The surface this nanobody covers is a run of loop and helix, with a hydrophobic patch bordered by charged side chains, on a Streptomyces protein containing a resolvase/invertase-type recombinase catalytic domain. All structures and binding changes here are computed, not measured.

Target: MSERTEVAGRPVLVFIYDRSATLPDAFLAERLARCRQYAAERGWAVAGEWVDRGDHALCDDLRPQWRRMVGAMRQAAASPVCLVDSWDRISRDQAGGGALRRIVHQAGGYCATTAGEDDADDGHGRPTAATAPLSLRGGS

Starting nanobody: QLQLVESGGGLVQAGGSMRLSCAASGSITDPVDGWHRQAPGKQRELVAAIGRTIIVYDDSVKGRFTISRDNTKNTVYLQMNSLKVEDTAVYYCARSPLSSDDWDYWGQGTQVTVSS

Backbone model:
């Protein structure tokens, strides 16, 4: 079946995030390309790409590009989705990752990976429009 | 917990060839492997890296060194040809998942000495 292209009745807008410290830039470019392809396959528009580098990539407290991305999500008139290649791109630390993802939920969005995982159902105000009363059912 | 063990280092004359091997004990999803080197008094530098679809070389070794890997043996190789005295260094292999921002696992290093 098709992927979600709208949340809360608004079109999805993807905010791609990554971080990189010491691996060659070619591998970062590969991960970003996978994010772009993932969004394109689903018809999701991409607002931009935010990458924290060096020491900022290594510490959850010093993510200036993450903060800029969340700021952009709050200003968007769309349903924002933070797209990463894997959960490690947000944080390798489970507690830190949870806190960062909660900030995205507070901005009205959710996080997804290119492996098809997402945290949309973690109780943040995502609408259940697919279960709206007019649901059909119907034979066929 | 993944361990990397380098082998194949030693002494070689300038212009000669040498092949380094890096055997991994354990597996990770979608690995990126790299060879680094550290010459005396210098910082460690990336020499070559290999992922599923990408190979990268430092400019100083392009055309002379070849990185490859055999996933069935969980082993990464560095073929070094046309060696120069300035290639003298301790060579380290490193491995990480593609999803990492940093090299997660390092070998202990193997000495390569190129004599004139």

Numbering is sequential along each chain, not by antibody convention. Initially, binder V32, A49, I54 and L98 surround target F27, while CDR3 reaches target R19 through L23, D88, R89 and R92. Each trial edits the binder, starting from the best design so far.

## Trial 1

Should we expect G to M at position 51, I to W at 54 and L to D at 98 to leave binding intact, or change it? Change it, for the worse, in the prediction. Binder I54 and L98 rest on target F27, which G51 grazes. The variant cannot be placed reliably, but crowding or charge beside that ring could be responsible.

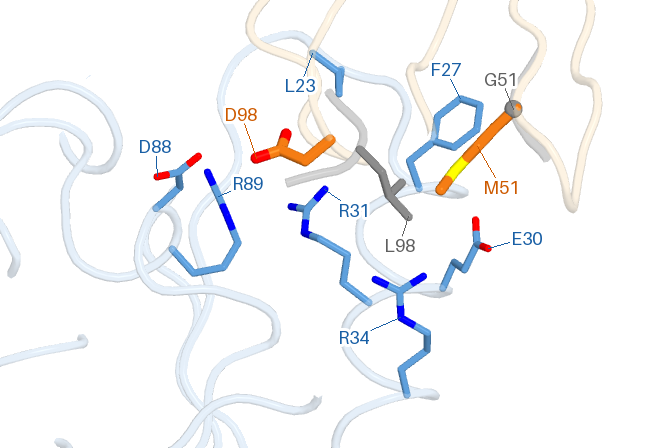
L to D at position 98 and G to M at 51, overlaid on the earlier pose near target F27 and R31, with old side chains gray, new ones orange and target residues blue. Each close-up shows one of several predicted models, with close polar atoms joined by dashes; the description keeps to bonds found in a majority of the models.

## Trial 2

Does T to G at position 53 make a weaker binder? No, a stronger one by prediction, and the edit is kept. Glycine gives up a hydrogen bond to target E30 and makes no lasting contact, so the contacts leave the gain unexplained.

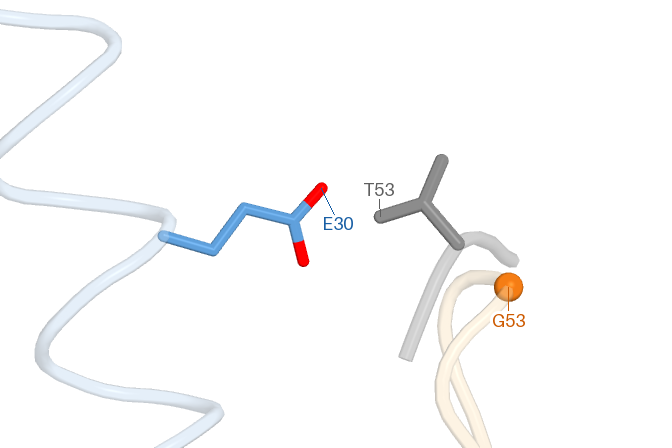
T to G at position 53, beside target E30.

## Trial 3

Would T to D at position 29, V to I at 32, G to F at 51 and L to F at 98 make binding weaker or stronger? Much weaker, the model predicts. Beforehand, binder V32 touches target L23 and F27, and binder L98 meets target D88. No dependable pose emerges, perhaps because the larger side chains do not fit together.

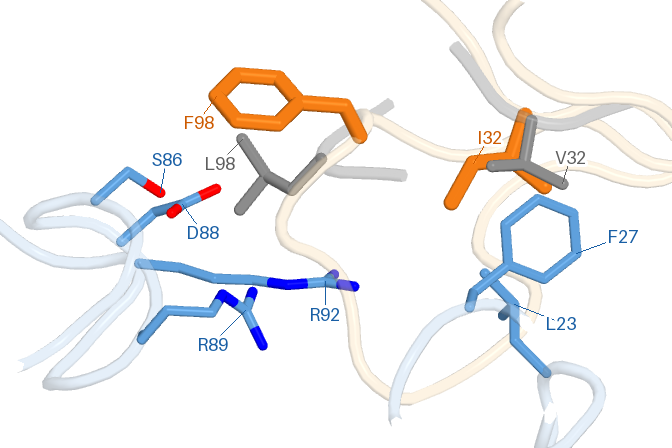
L to F at position 98 and V to I at 32, overlaid on the earlier pose near target F27 and D88.

## Trial 4

Does W to F at position 103 reduce binding? Yes, predicted binding falls. Binder W103 lies against target T22 and L23, its backbone hydrogen-bonding to T22. The variant's placement is uncertain, but a smaller ring may cover this loop less well.

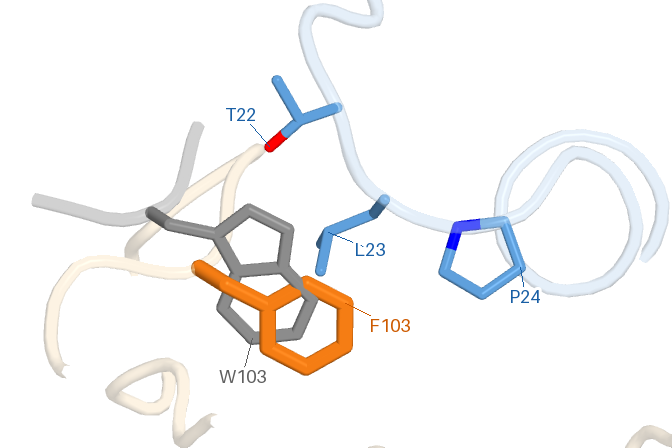
W to F at position 103, beside target T22 and L23.

## Trial 5

What do I to F at position 28 and D to Y at 102 do to affinity? They raise it in the model, and both stay. Binder residue 102 trades a hydrogen bond with target T22 for packing against it, still touching target L58. Residue 28 makes no lasting contact either way, and neither edit can be credited alone.

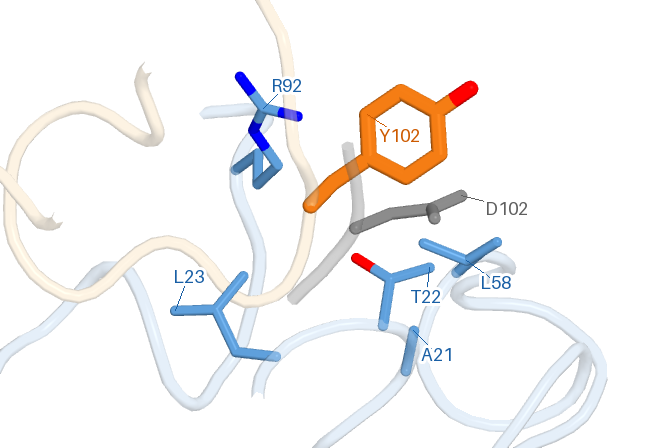
D to Y at position 102, near target T22 and L58.

## Trial 6

Should we expect I to Y at position 54 to leave binding intact? No, predicted binding changes greatly for the worse. Isoleucine fits against target A26, F27 and E30. Tyrosine yields no reliable pose, suggesting that its ring suits this helix face poorly.

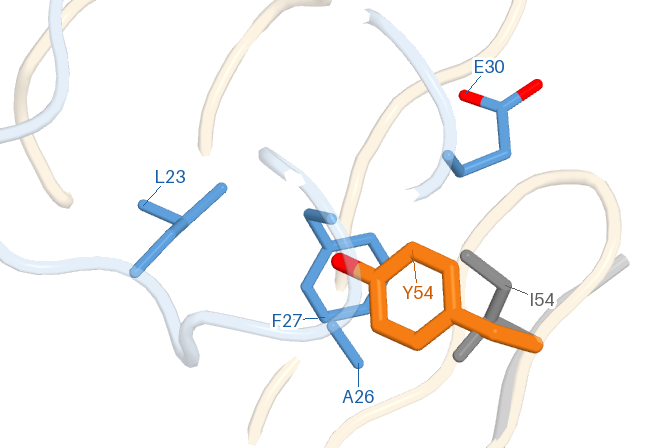
I to Y at position 54, overlaid on the earlier pose near target A26, F27 and E30.

## Trial 7

Do G to Y at position 51 and D to Y at 104 make a weaker binder? Yes, far weaker by prediction. Binder G51 only grazes target F27, while binder D104 forms a salt bridge with target R92 that tyrosine cannot make. Without a trustworthy pose, the cause remains open.

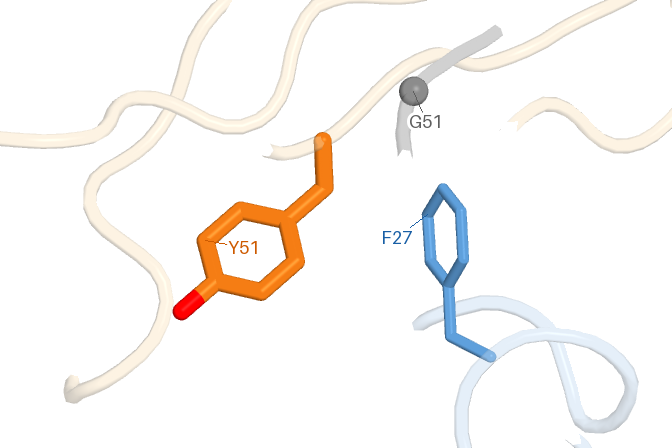
G to Y at position 51, beside target F27.

## Trial 8

Would a variant with F to I at position 28 and P to S at 97 bind more weakly than the best design so far, or more strongly? More weakly, the model predicts. Neither position holds a target contact before or after, so the contacts offer no explanation.

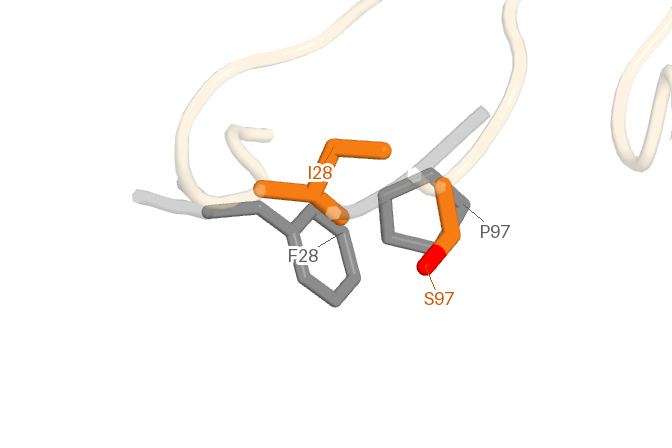
P to S at position 97 and F to I at 28, with no target residue close enough to draw.

## Trial 9

Do R to G at position 52 and I to T at 54 reduce binding? Yes, predicted binding drops sharply, with no reliable pose. Binder R52, though near target R34, forms salt bridges with target E30 and D85. Losing these may hurt, as may a smaller, more polar residue 54 against target F27.

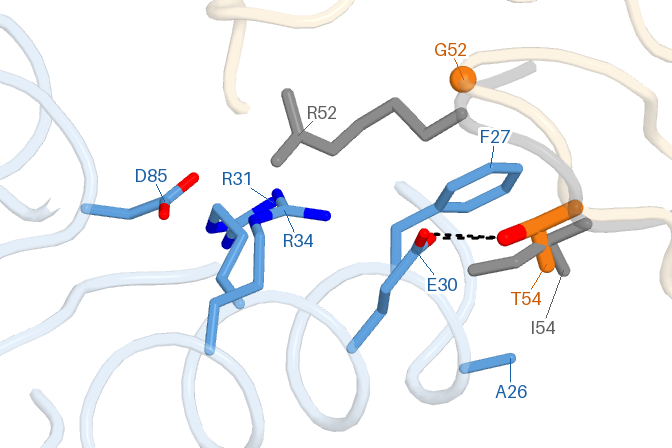
I to T at position 54 and R to G at 52, near target F27, E30 and D85.

## Trial 10

What do S to A at position 96, P to M at 97 and D to Y at 104 do to affinity? They raise predicted affinity and are carried forward. Binder A96 still touches target L23, which M97 now brushes. Binder residue 104 exchanges its salt bridge with target R92 for a hydrogen bond to target D88.

The pose also moves: binder D30 pairs with target R34 and binder L98 settles on target F27 and E30, while binder R52 loses target D85. The gain may belong to this whole rearrangement.

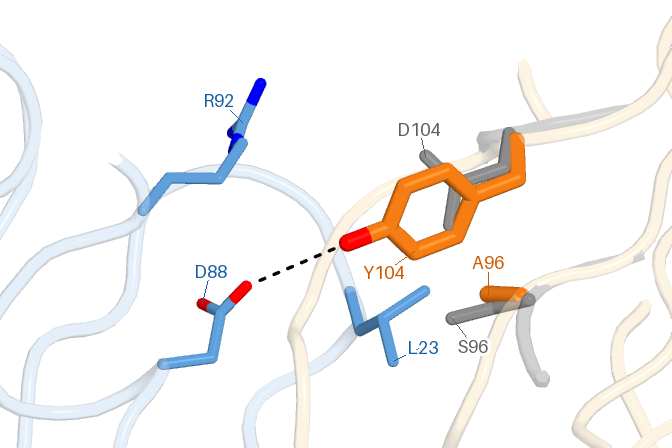
D to Y at position 104 and S to A at 96, near target L23, D88 and R92, with the old binder overlaid on the new pose.

## Trial 11

Should we expect I to M at position 54, L to Q at 98, Y to Q at 102 and W to Y at 103 to change binding? Yes, much for the worse in the model. Binder M54 keeps its neighbors, but Q98 gives up leucine's hold on target F27, E30, R31 and R34. The binder moves, losing salt bridges to target E30 and R34. A polar residue 98 plausibly contributes.

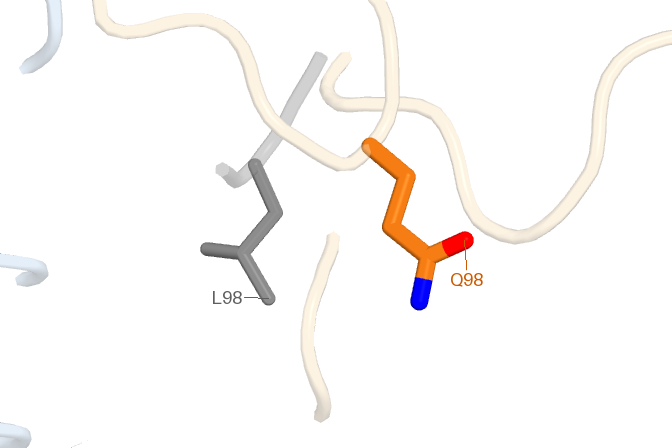
L to Q at position 98, with the old binder overlaid on the new pose and no target residue close enough to draw.

## Trial 12

Do P to Y at position 31, G to Y at 51, G to T at 53 and Y to D at 102 make a weaker binder? No, a stronger one by prediction, and all are kept. Binder Y51 lies against target F27 and E30 and hydrogen-bonds to R34. Binder D102 replaces packing on target R92 with a salt bridge, while Y31 and T53 make no lasting contact.

These gains may outweigh binder R52 losing target E30. Y51 and Y104, unfavorable together in trial 7, now coexist, so their surroundings appear to matter.

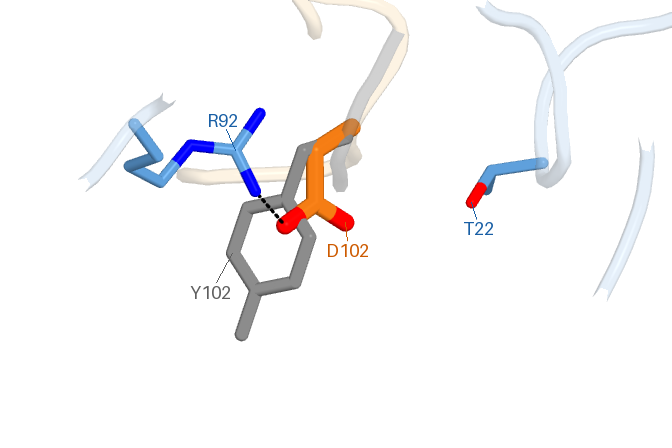
Y to D at position 102, near target T22 and R92.

## Trial 13

Would Y to K at position 51 make binding weaker or stronger? Far weaker, the model predicts. Lysine still touches target F27 but brings positive charge near target R31 and R34. Repulsion may explain why binder D30 loses its salt bridge and binder L98 leaves target F27 and E30.

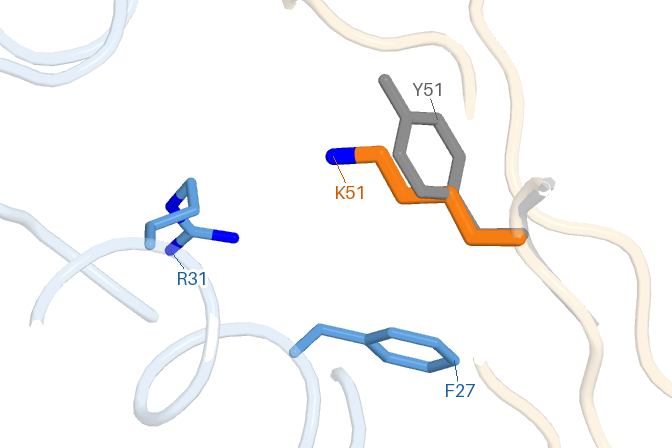
Y to K at position 51, near target F27 and R31, with the old binder overlaid on the new pose.

## Trial 14

Do Y to G at position 51, I to T at 54, D to Y at 102 and Y to D at 104 reduce binding? Yes, predicted binding falls steeply. The salt bridge to target R92 passes from binder residue 102 to 104, and binder T54 hydrogen-bonds to target E30. That apparently cannot offset the losses, including Y51's grip on the target helix.

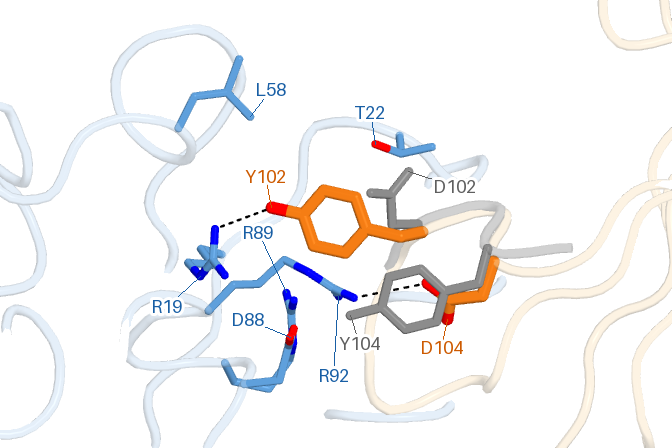
D to Y at position 102 and Y to D at 104, near target R19, D88 and R92.

## Trial 15

What do I to W at position 50, Y to I at 51, L to Y at 98 and S to N at 99 do to affinity? They greatly lower it in the model, leaving no dependable pose. Binder Y51 and L98 cover target F27 and E30, and binder S99 nestles against target D85, with backbone hydrogen bonds to S86 and R89. Reshaping them together may spoil that fit.

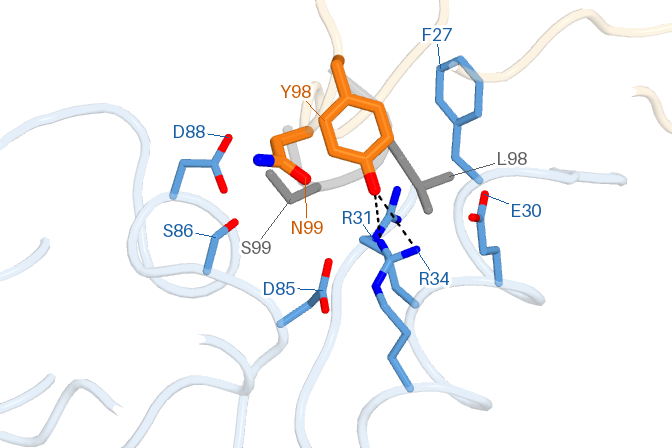
S to N at position 99 and L to Y at 98, near target F27, R31 and D85.

## Trial 16

Should we expect Y to N at position 51, M to L at 97, D to Q at 101 and Y to A at 104 to leave binding intact? No, predicted binding becomes far worse. Binder D101 hydrogen-bonds to the target backbone from A21 to L23 and pairs with target R31. The variant has no reliable placement, but losing that charge and the Y51 ring are plausible causes.

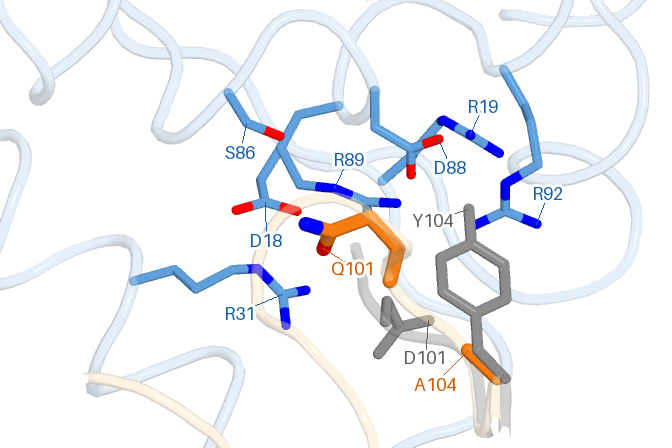
D to Q at position 101 and Y to A at 104, overlaid on the earlier pose near target R31 and D88.

## Trial 17

Does Y to W at position 104 make a weaker binder? No, predicted binding is about the same, and tyrosine stays. A glancing contact with target D88 gives way to packing against target R92, suggesting room for either ring.

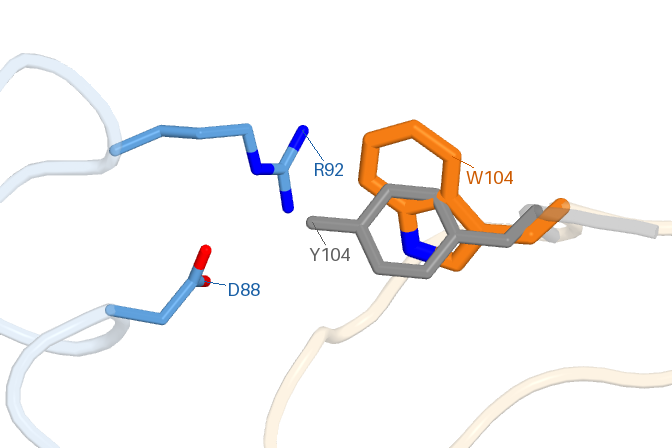
Y to W at position 104, near target D88 and R92.

## What the target wants

The overall best design comes from trial 12 and is predicted to bind far better than the start, with moderate confidence in its interface. It carries the new residues F28, Y31, Y51, A96, M97 and Y104.

Final nanobody: QLQLVESGGGLVQAGGSMRLSCAASGSFTDYVDGWHRQAPGKQRELVAAIYRTIIVYDDSVKGRFTISRDNTKNTVYLQMNSLKVEDTAVYYCARAMLSSDDWYYWGQGTQVTVSS

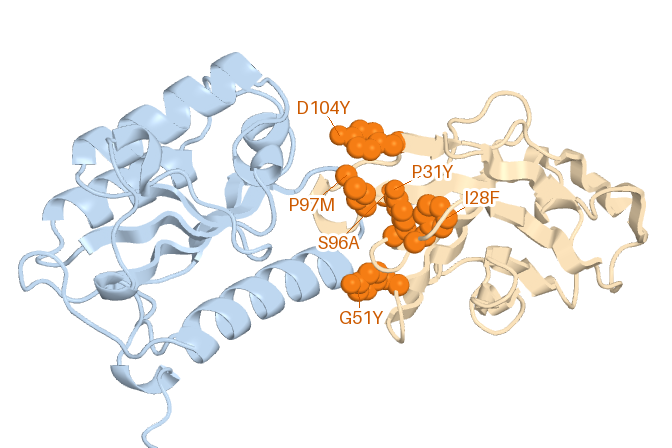
The final complex, with target pale blue, binder pale orange and side chains that differ from the start as orange spheres.

The predictions favor hydrophobic cover for target F27, with binder I54 and L98 supported by V32, A49 and V56. In the final setting they favor tyrosine at 51, which both packs and hydrogen-bonds, and they prefer tryptophan to phenylalanine at 103, beside target L23. Around this patch, the favored design pairs binder D30, D101 and D102 with target R34, R31 and R92 respectively, while the small binder residues S99 and S100 make backbone hydrogen bonds to target R89.

The predictions argue against lysine at binder position 51 and tyrosine at 54. Every variant replacing L98 or D101 also fares worse, though those edits always come with others, so that warning is less certain.